Tuning a nanobody against a cupin barrel

Our target is a Cupin 2 conserved barrel domain protein, possibly just one domain of it.

Here is its sequence: MEREEFTQILAREGFKEVVTVTREPDGFLDAHTHPFEAKALILRGELQIKTGSAEQTYQAGQVFHLFADEPHSETYGPEGVAYLVGRK

And here is our starting binder, a 125-residue nanobody: QVQLQESGGGLVQAGGSLRLSCAASGRTSSYKLMGWFRQAPGKEREFVATIRLSGGTPYYTDSVKGRFTISRDNAKNTVYLQMNSLKPDDTAVYYCAAGIDKYIDPSSLYNYHYWGQGTQVTVSS

Predicted structure:
């Protein structure tokens, strides 16, 4: 998915805060929840997300979606990751 | 693995005081922010106060300035919220939160990655 199309989706779906996030190589964020929904387009690098029993790895051009209060953990690839994320 | 545990909530008369504590356990070395948000029934969760773990001036929402004080123990991942001159409008569930990013906006709940379960504060008139 291209950045322009993704930005239009975020606006249409009512995501109010849109920022770019960058994470360090080989880093991780252990299991947590947060009270906001997030939808993000990977710009470079790699991000693995584990939700319940599901695991998925995302690379540039792919989109991930986390609902509010959804438990998850994040692992970043050897080049780290950068993504454009909308939150509401 | 990471847990934020709030304590110190309760019922208090208007004009009274309470002190909230938030103890962080687990893998806490990555925290850059720790602070407090609150949520009244039927309302959105709102920023109350936060402190940068590297130091500096704490941040407060306008409605609590001069009444609430956030602090922490230098050697601990524990933050406190001293709440003085409490008003019925302060009634809410108070949530401790921690963030791992360098600051852009410490008042935005989107910059906090770890959240506690909340502690109820009720201020009677």
């Amino acid at each position: 998915m291209e950045r322009e199309e993704f930005t239009q989706i975020l606006a249409r779906e009512g995501f109010k805060e849109v920022v770019t996030v960058t994470r360090e190589p080989d880093g991780f964020l252990d299991a947590h929840t947060h009270p906001f929904e997030a939808k993000a387009l990977i710009l470079r690098g790699e991000l693995q997300i584990k939700t319940g029993s599901a695991e998925q790895t995302y690379q540039a051009g792919q989109v991930f979606h986390l609902f509010a209060d959804e438990p998850h953990s994040e692992t970043y690839g050897p080049e780290g990751v950068a993504y454009l994320v909308g939150r509401k | 693995q990471v847990q934020l545990q709030e304590s110190g909530g309760g019922l208090v008369q208007a004009g009274g005081s309470l002190r909230l504590s938030c103890a962080a356990s687990g893998r806490t070395s990555s925290y850059k922010l720790m602070g407090w948000f609150r949520q009244a029934p039927g309302k959105e969760r709102e920023f109350v106060a936060t402190i940068r773990l590297s130091g500096g001036t704490p941040y407060y929402t306008d409605s609590v300035k001069g009444r609430f004080t956030i602090s922490r123990d230098n050697a601990k991942n524990t933050v406190y919220l001293q709440m003085n001159s409490l008003k019925p409008d302060d009634t809410a569930v108070y949530y401790c939160a921690a963030g791992i990013d360098k600051y852009i906006d410490p008042s935005s709940l989107y910059n906090y990655h770890y959240w506690g379960q909340g502690t109820q504060v009720t201020v009677s008139s």

The site combines target strand residues K16, E17, R23, R87 and K88 with a loop stretch from F28 to F36. The nanobody meets it mainly through CDR3, with help from CDR1 and the framework. Numbering runs sequentially along each chain, not by an antibody scheme. Every structure here is computed, and every binding outcome is inferred from those structures, never measured. Each mutant is built on the best design so far, the current lead, and compared with it. Mutations are always in the binder.

1. We begin with Y31F in CDR1, plus K102G and Y103T in CDR3. None of the original residues has a steady contact with the target. These mutations are predicted to leave binding about unchanged, so the starting design remains the current lead. The replacements make no lasting contact either, though binder Y114 picks up target D30. These positions probably tolerate change because they lie off the interface.

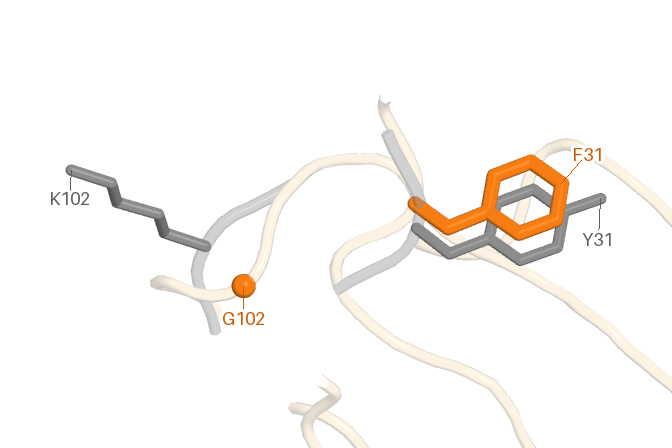
Y31F and K102G have no target residue close enough to draw; close-ups show old side chains in gray, new ones in orange and target residues in blue. Each close-up shows one of several predicted models, with close polar atoms joined by dashes; the description keeps to bonds found in a majority of the models.

2. Next come I100Y, D101P and L109M, all in CDR3. I100 rests against target R23 and L29, D101 forms a salt bridge with R23, and L109 lies on F36. Predicted binding worsens sharply, and we keep the current lead. The mutant has no reliable placement on the target. Proline removes the charge facing R23 and restricts the backbone, a plausible cause, but the other mutations may contribute.

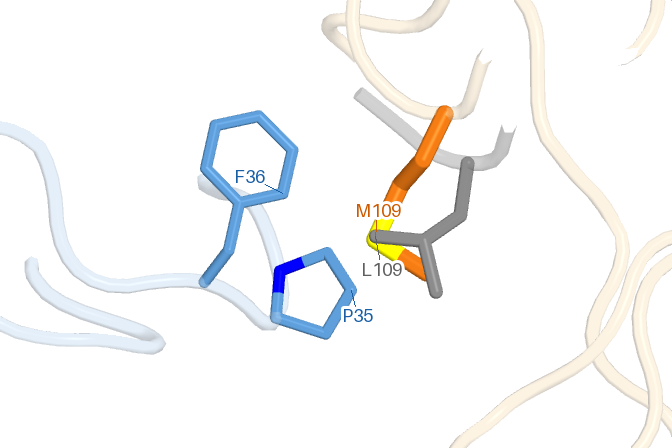
L109M is shown with target P35 and F36.

3. Now take S108N, Y110K and Y114S in CDR3. S108 hydrogen-bonds to target E17. Y110 sits among target E17, F36, R87 and K88, with a backbone hydrogen bond to R87, while Y114 covers L29 and H32. The model says the interface weakens greatly, and the mutant is dropped. No convincing complex emerges. Both aromatic rings are gone, and lysine would bring positive charge near R87 and K88; either could be costly.

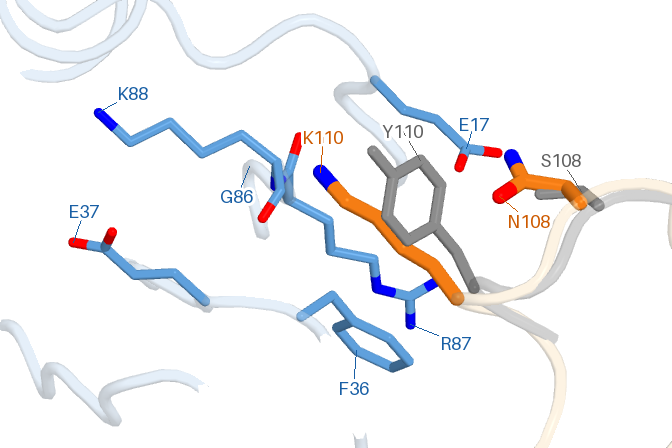
Y110K and S108N, overlaid on the current lead's pose, appear with target E17, F36, R87 and K88.

4. This mutant combines R27S in CDR1 with Y110N and N111K in CDR3. R27 leans on target F28, Y110 occupies the patch around F36, and N111 only grazes R87. These changes in the binder are expected to weaken binding severely, so none is kept. The binding geometry becomes uncertain. Short polar side chains at 27 and 110 probably cannot replace the lost packing, though we cannot apportion blame.

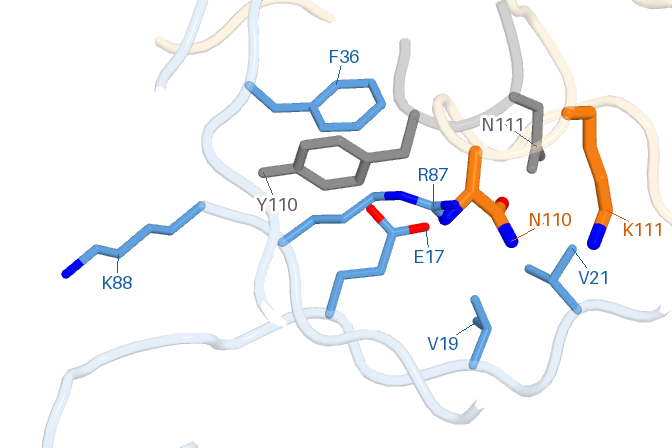
Y110N and N111K are shown with target residues including E17, F36, R87 and K88.

5. We turn to D101G, Y110P and Y114G, which replace the salt-bridge partner of target R23 and the rings lying on F36 and on L29 and H32. The computed verdict is strongly destabilizing for binding, and the current lead stays. There is no trustworthy pose to inspect. Glycine offers neither charge nor side-chain packing, and proline lacks a backbone NH, so CDR3 may lose both its contacts and its shape.

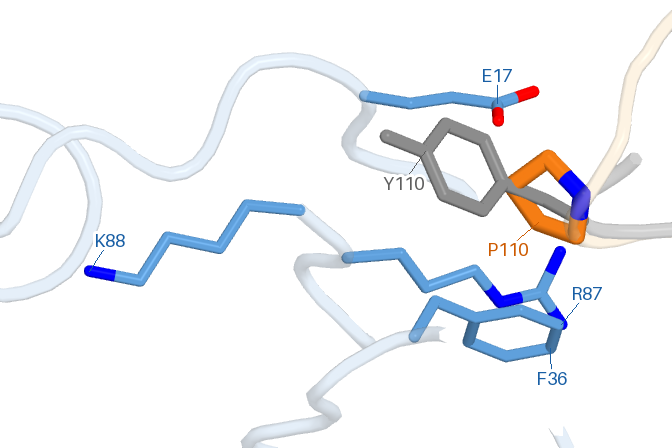
Y110P, superimposed on the current lead's pose, appears with target E17, F36, R87 and K88.

6. Consider S108R, Y110R and Y114D. Again we replace the serine bonded to target E17 and the tyrosines against F36 and L29. For this mutant, the predicted strength of binding shrinks drastically, and we set it aside. The model cannot settle on a complex. Arginine might in principle pair with E17, but target R87 and K88 are close by, and aspartate is a poor partner for the hydrophobic L29.

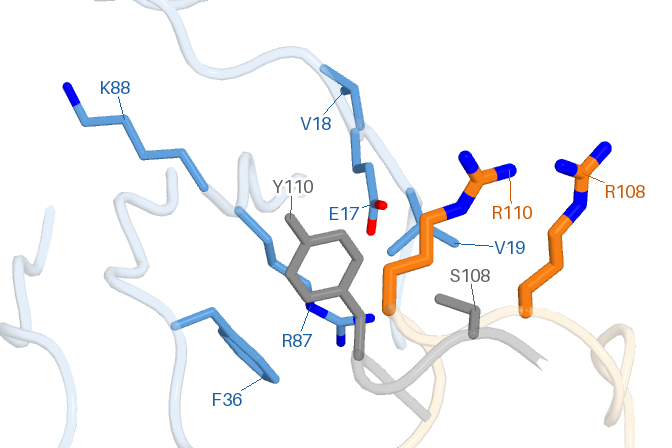
Y110R and S108R are shown with target residues including E17, F36, R87 and K88.

7. Here we have D101P, H113K and Y114F. D101 pairs with target R23, H113 hydrogen-bonds to that arginine and touches L29, and Y114 contacts L29 and H32. The mutations are predicted to weaken binding greatly, and the current lead stands. Placement is again unreliable. Removing an acid and adding a lysine near R23 could turn attraction into repulsion. We cannot read the effect of Y114F separately.

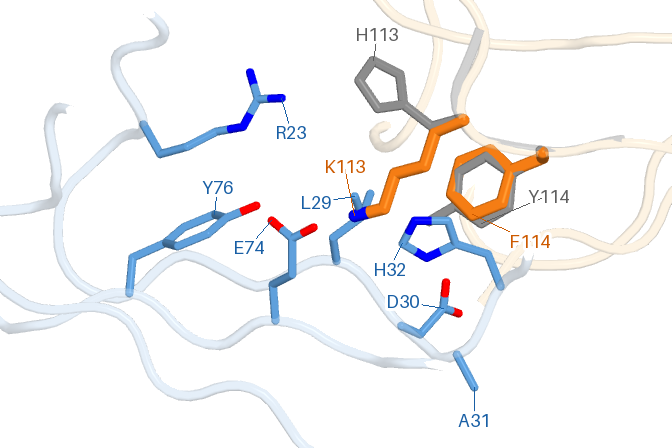
Y114F and H113K, laid onto the current lead's pose, appear with target residues including R23, L29, D30 and H32.

8. Now it is K102N, Y110F and Y114F that we follow. K102 has no steady contact, while the tyrosines lie on the target's F36 patch and on L29 and H32. Predicted binding improves, and this mutant becomes the current lead. N102 stays clear of the target. F110 keeps the tyrosine's contacts, including the backbone bond to R87, and F114 adds target D30. Binder D101 gains a salt bridge with R87 and L109 reaches P35, while H113 loses its bond to R23. The rings seem to matter more than their hydroxyls, although no single mutation can claim the gain.

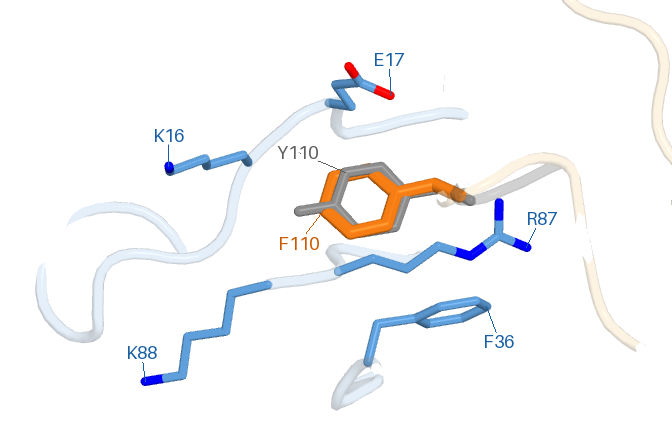
Y110F is shown with target K16, E17, F36, R87 and K88.

9. Next is S30H alone, at a CDR1 serine with no steady target contact. The model says it strengthens the interface, so it joins the current lead. The histidine only brushes target L29. Elsewhere, binder R27 gains a hydrogen bond to the backbone of target F28, and I104 settles against E17. The benefit may therefore be indirect, through the way the binder's loops sit.

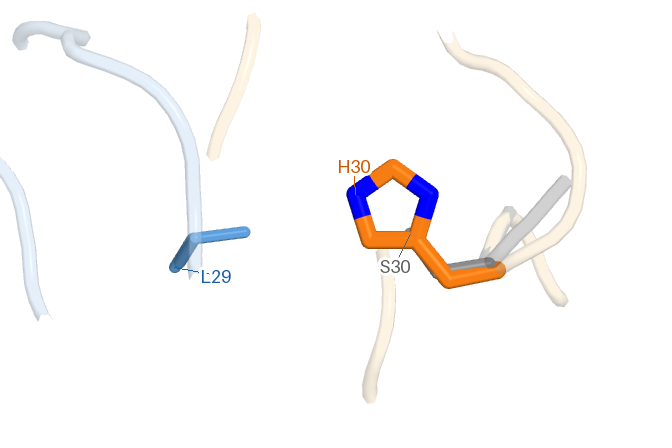
S30H is shown with target L29.

10. I100V trims a carbon from the CDR3 side chain that touches target R23 and L29. This change in the binder leaves predicted binding about as it is, and we retain isoleucine. Valine still meets L29 but no longer packs against R23, which suggests that this bit of packing contributes little.

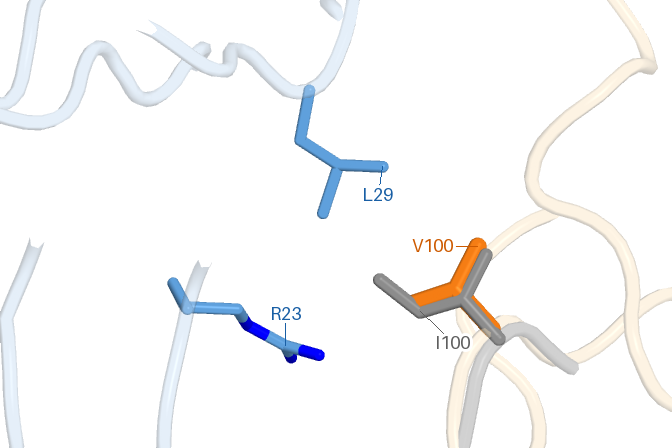
I100V is shown with target R23 and L29.

11. We now combine Y31F, N111K and H113N. In the current lead, Y31 and N111 lack steady contacts, and H113 lightly touches target R23, L29, H32 to H34, F36 and R87. The computed verdict is stabilizing for binding, and the mutant becomes the current lead. F31 remains off the target, K111 grazes E17, and N113 makes light contacts that omit F36 and R87. Binder R45 packs against target P35, but the D101 bridge to R87 goes, as does the packing of Y103 on V21 and I104 on E17. Lysine may suit the acidic E17, but these contacts do not clearly explain the gain.

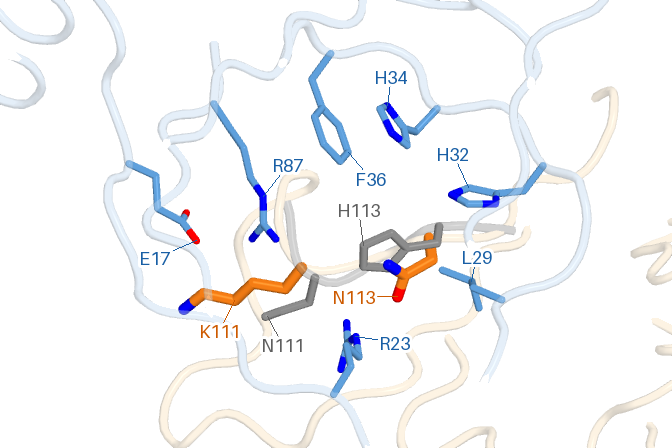
H113N and N111K are shown with target residues including E17, R23, L29 and H32.

12. Take S108F, Y112V and F114G in CDR3. S108 bonds to target E17, Y112 skims H34 and F36, and F114 lies over L29, D30 and H32. For this mutant, predicted binding strength falls steeply, and the current lead is unchanged. No dependable pose results. Phenylalanine cannot supply serine's hydrogen bond and glycine strips away the ring at 114, so several losses may add up.

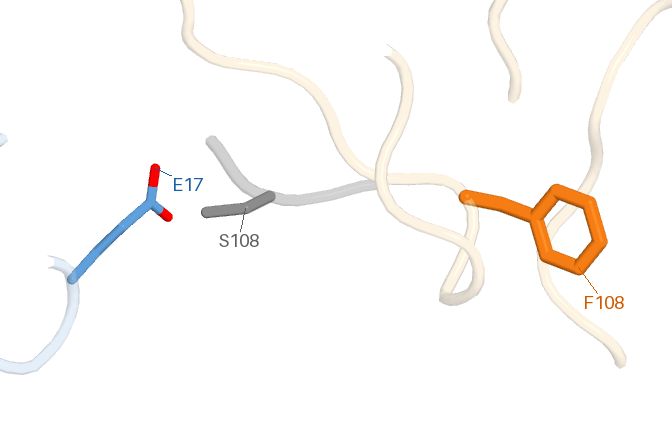
S108F, overlaid on the current lead's pose, appears with target E17.

13. Then come D101T, Y103K and F110A. D101 bridges to target R23, Y103 just reaches R87, and F110 fills the patch around F36. These mutations are predicted to weaken binding severely and are discarded. The complex is poorly defined. Threonine lacks the charge, alanine lacks the bulk, and lysine may be unwelcome near R87; any of these could contribute.

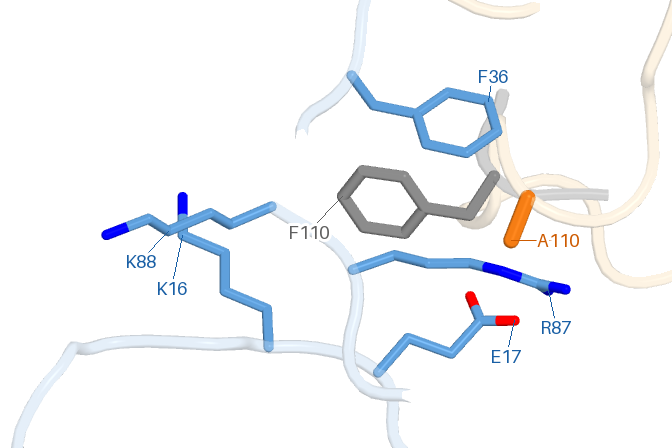
F110A, superimposed on the current lead's pose, appears with target K16, E17, F36, R87 and K88.

14. Now it is K111N, N113H and F114Y, each restoring a starting residue. K111 grazes target E17, N113 lightly touches R23, L29 and H32 to H34, and F114 covers L29, D30 and H32. Modelled binding worsens sharply, so we keep the current lead. N111 has no steady contact, H113 again brushes F36 and R87, and Y114 keeps L29 and H32 while hydrogen-bonding to the backbone of D30. Binder D101 regains its R87 bridge, and Y103 and L109 regain target V21 and P35. The contacts do not explain the loss; added contacts need not mean a better design.

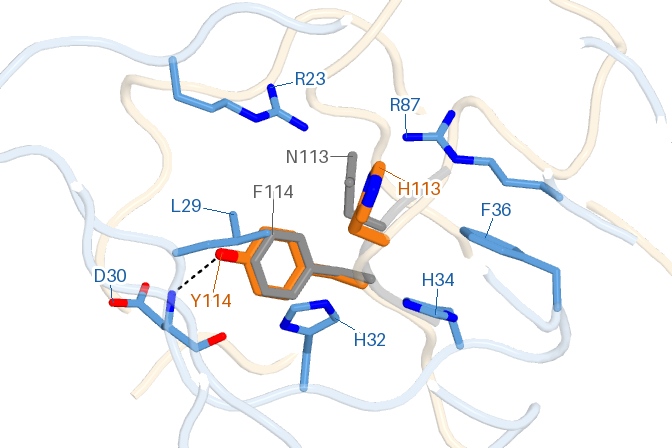
F114Y and N113H are shown with target residues including R23, L29, D30 and H32.

15. We move to R27Y and H30L in CDR1, with I100L in CDR3. R27 now packs against target F28 and D30, bonds to the F28 backbone and forms a salt bridge with D30. H30 brushes target L29 and D30, and I100 touches R23 and L29. The model says the interface weakens greatly, and the mutant is dropped. Y27 has no steady contact, L30 grazes F28, and L100 keeps only L29. Binder V2 gains a backbone bond to target D30, which F114 no longer packs against. Losing the arginine's interactions is a plausible cause.

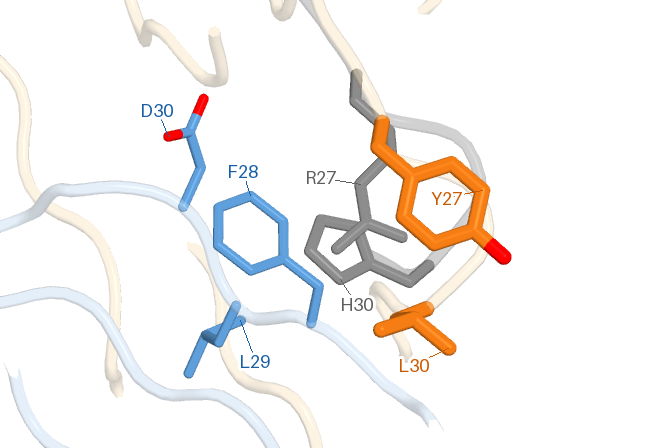
R27Y and H30L are shown with target F28, L29 and D30.

16. Here is R27Y by itself, replacing the arginine that engages target F28 and D30. This binder mutation is expected to weaken binding greatly, and R27 stays. Tyrosine packs against F28, but the salt bridge and hydrogen bond vanish, and binder F114 again loses D30. One mutation is enough for a large predicted loss, probably because this loop calls for arginine's charge and hydrogen bonding as well as packing.

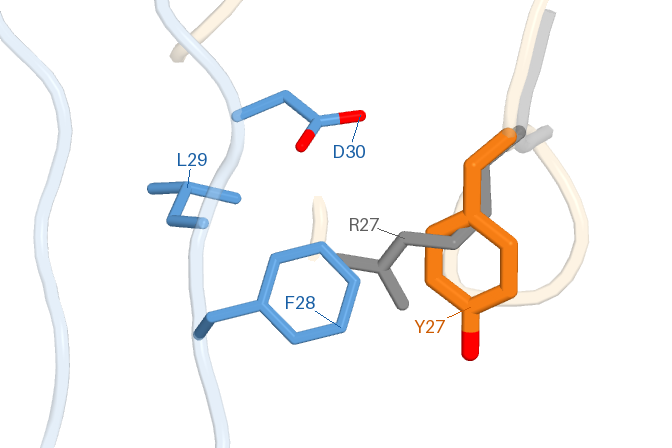
R27Y is shown with target F28, L29 and D30.

17. Consider F110D, Y112D and F114M. F110 lies among target E17, F36, R87 and K88, Y112 skims H34 and F36, and F114 covers L29, D30 and H32. The computed verdict is heavily destabilizing for binding, and the current lead stands. The model finds no credible arrangement. Although target R87 and K88 might attract aspartate, that presumably cannot compensate for removing all these rings together.

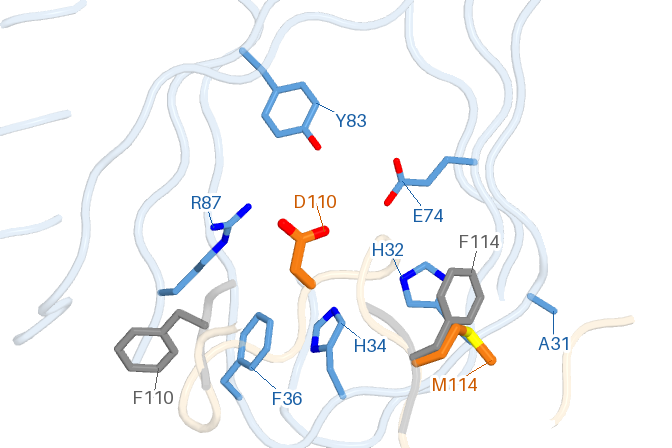
F110D and F114M, laid onto the current lead's pose, appear with target residues including H32, H34, F36 and R87.

The best design overall is mutant 11, which carries S30H, Y31F, K102N, Y110F, N111K, H113N and Y114F. It is predicted to bind far better than the start, with a confidently modelled interface.

Here is its sequence: QVQLQESGGGLVQAGGSLRLSCAASGRTSHFKLMGWFRQAPGKEREFVATIRLSGGTPYYTDSVKGRFTISRDNAKNTVYLQMNSLKPDDTAVYYCAAGIDNYIDPSSLFKYNFWGQGTQVTVSS

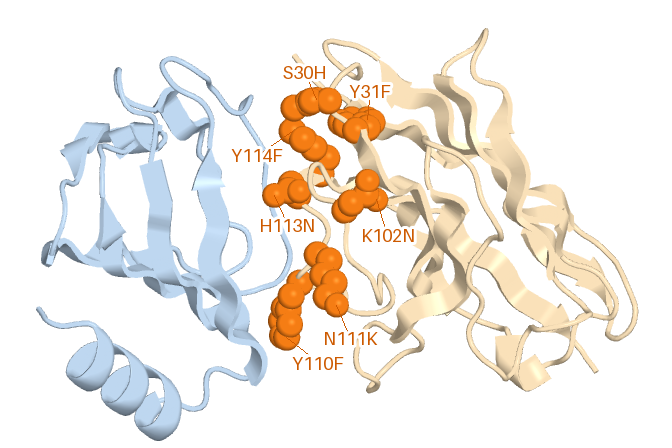
The final complex shows the target in pale blue and the binder in pale orange, with side chains that differ from the start as orange spheres.

So what does this target want? The predictions favor arginine at binder position 27, against target F28 and D30, and aromatic rings at 110, on the F36 patch, and 114, over L29 and H32. Phenylalanine fills both ring positions in the best design. They also favor keeping aspartate at 101 for target R23 and serine at 108 for E17, though these four CDR3 positions change only in combinations.

Supporting packing comes from isoleucine or valine at 100 on target L29, L109 on F36, and framework V2, R45 and W115 on D30, P35 and H34. Histidine at 30 helps in the model, and K111 with N113 belongs to the favored combination despite light contacts. The predictions argue against tyrosine at 27, and against combinations that remove the acid at 101 or put non-aromatic residues at 110 or 114.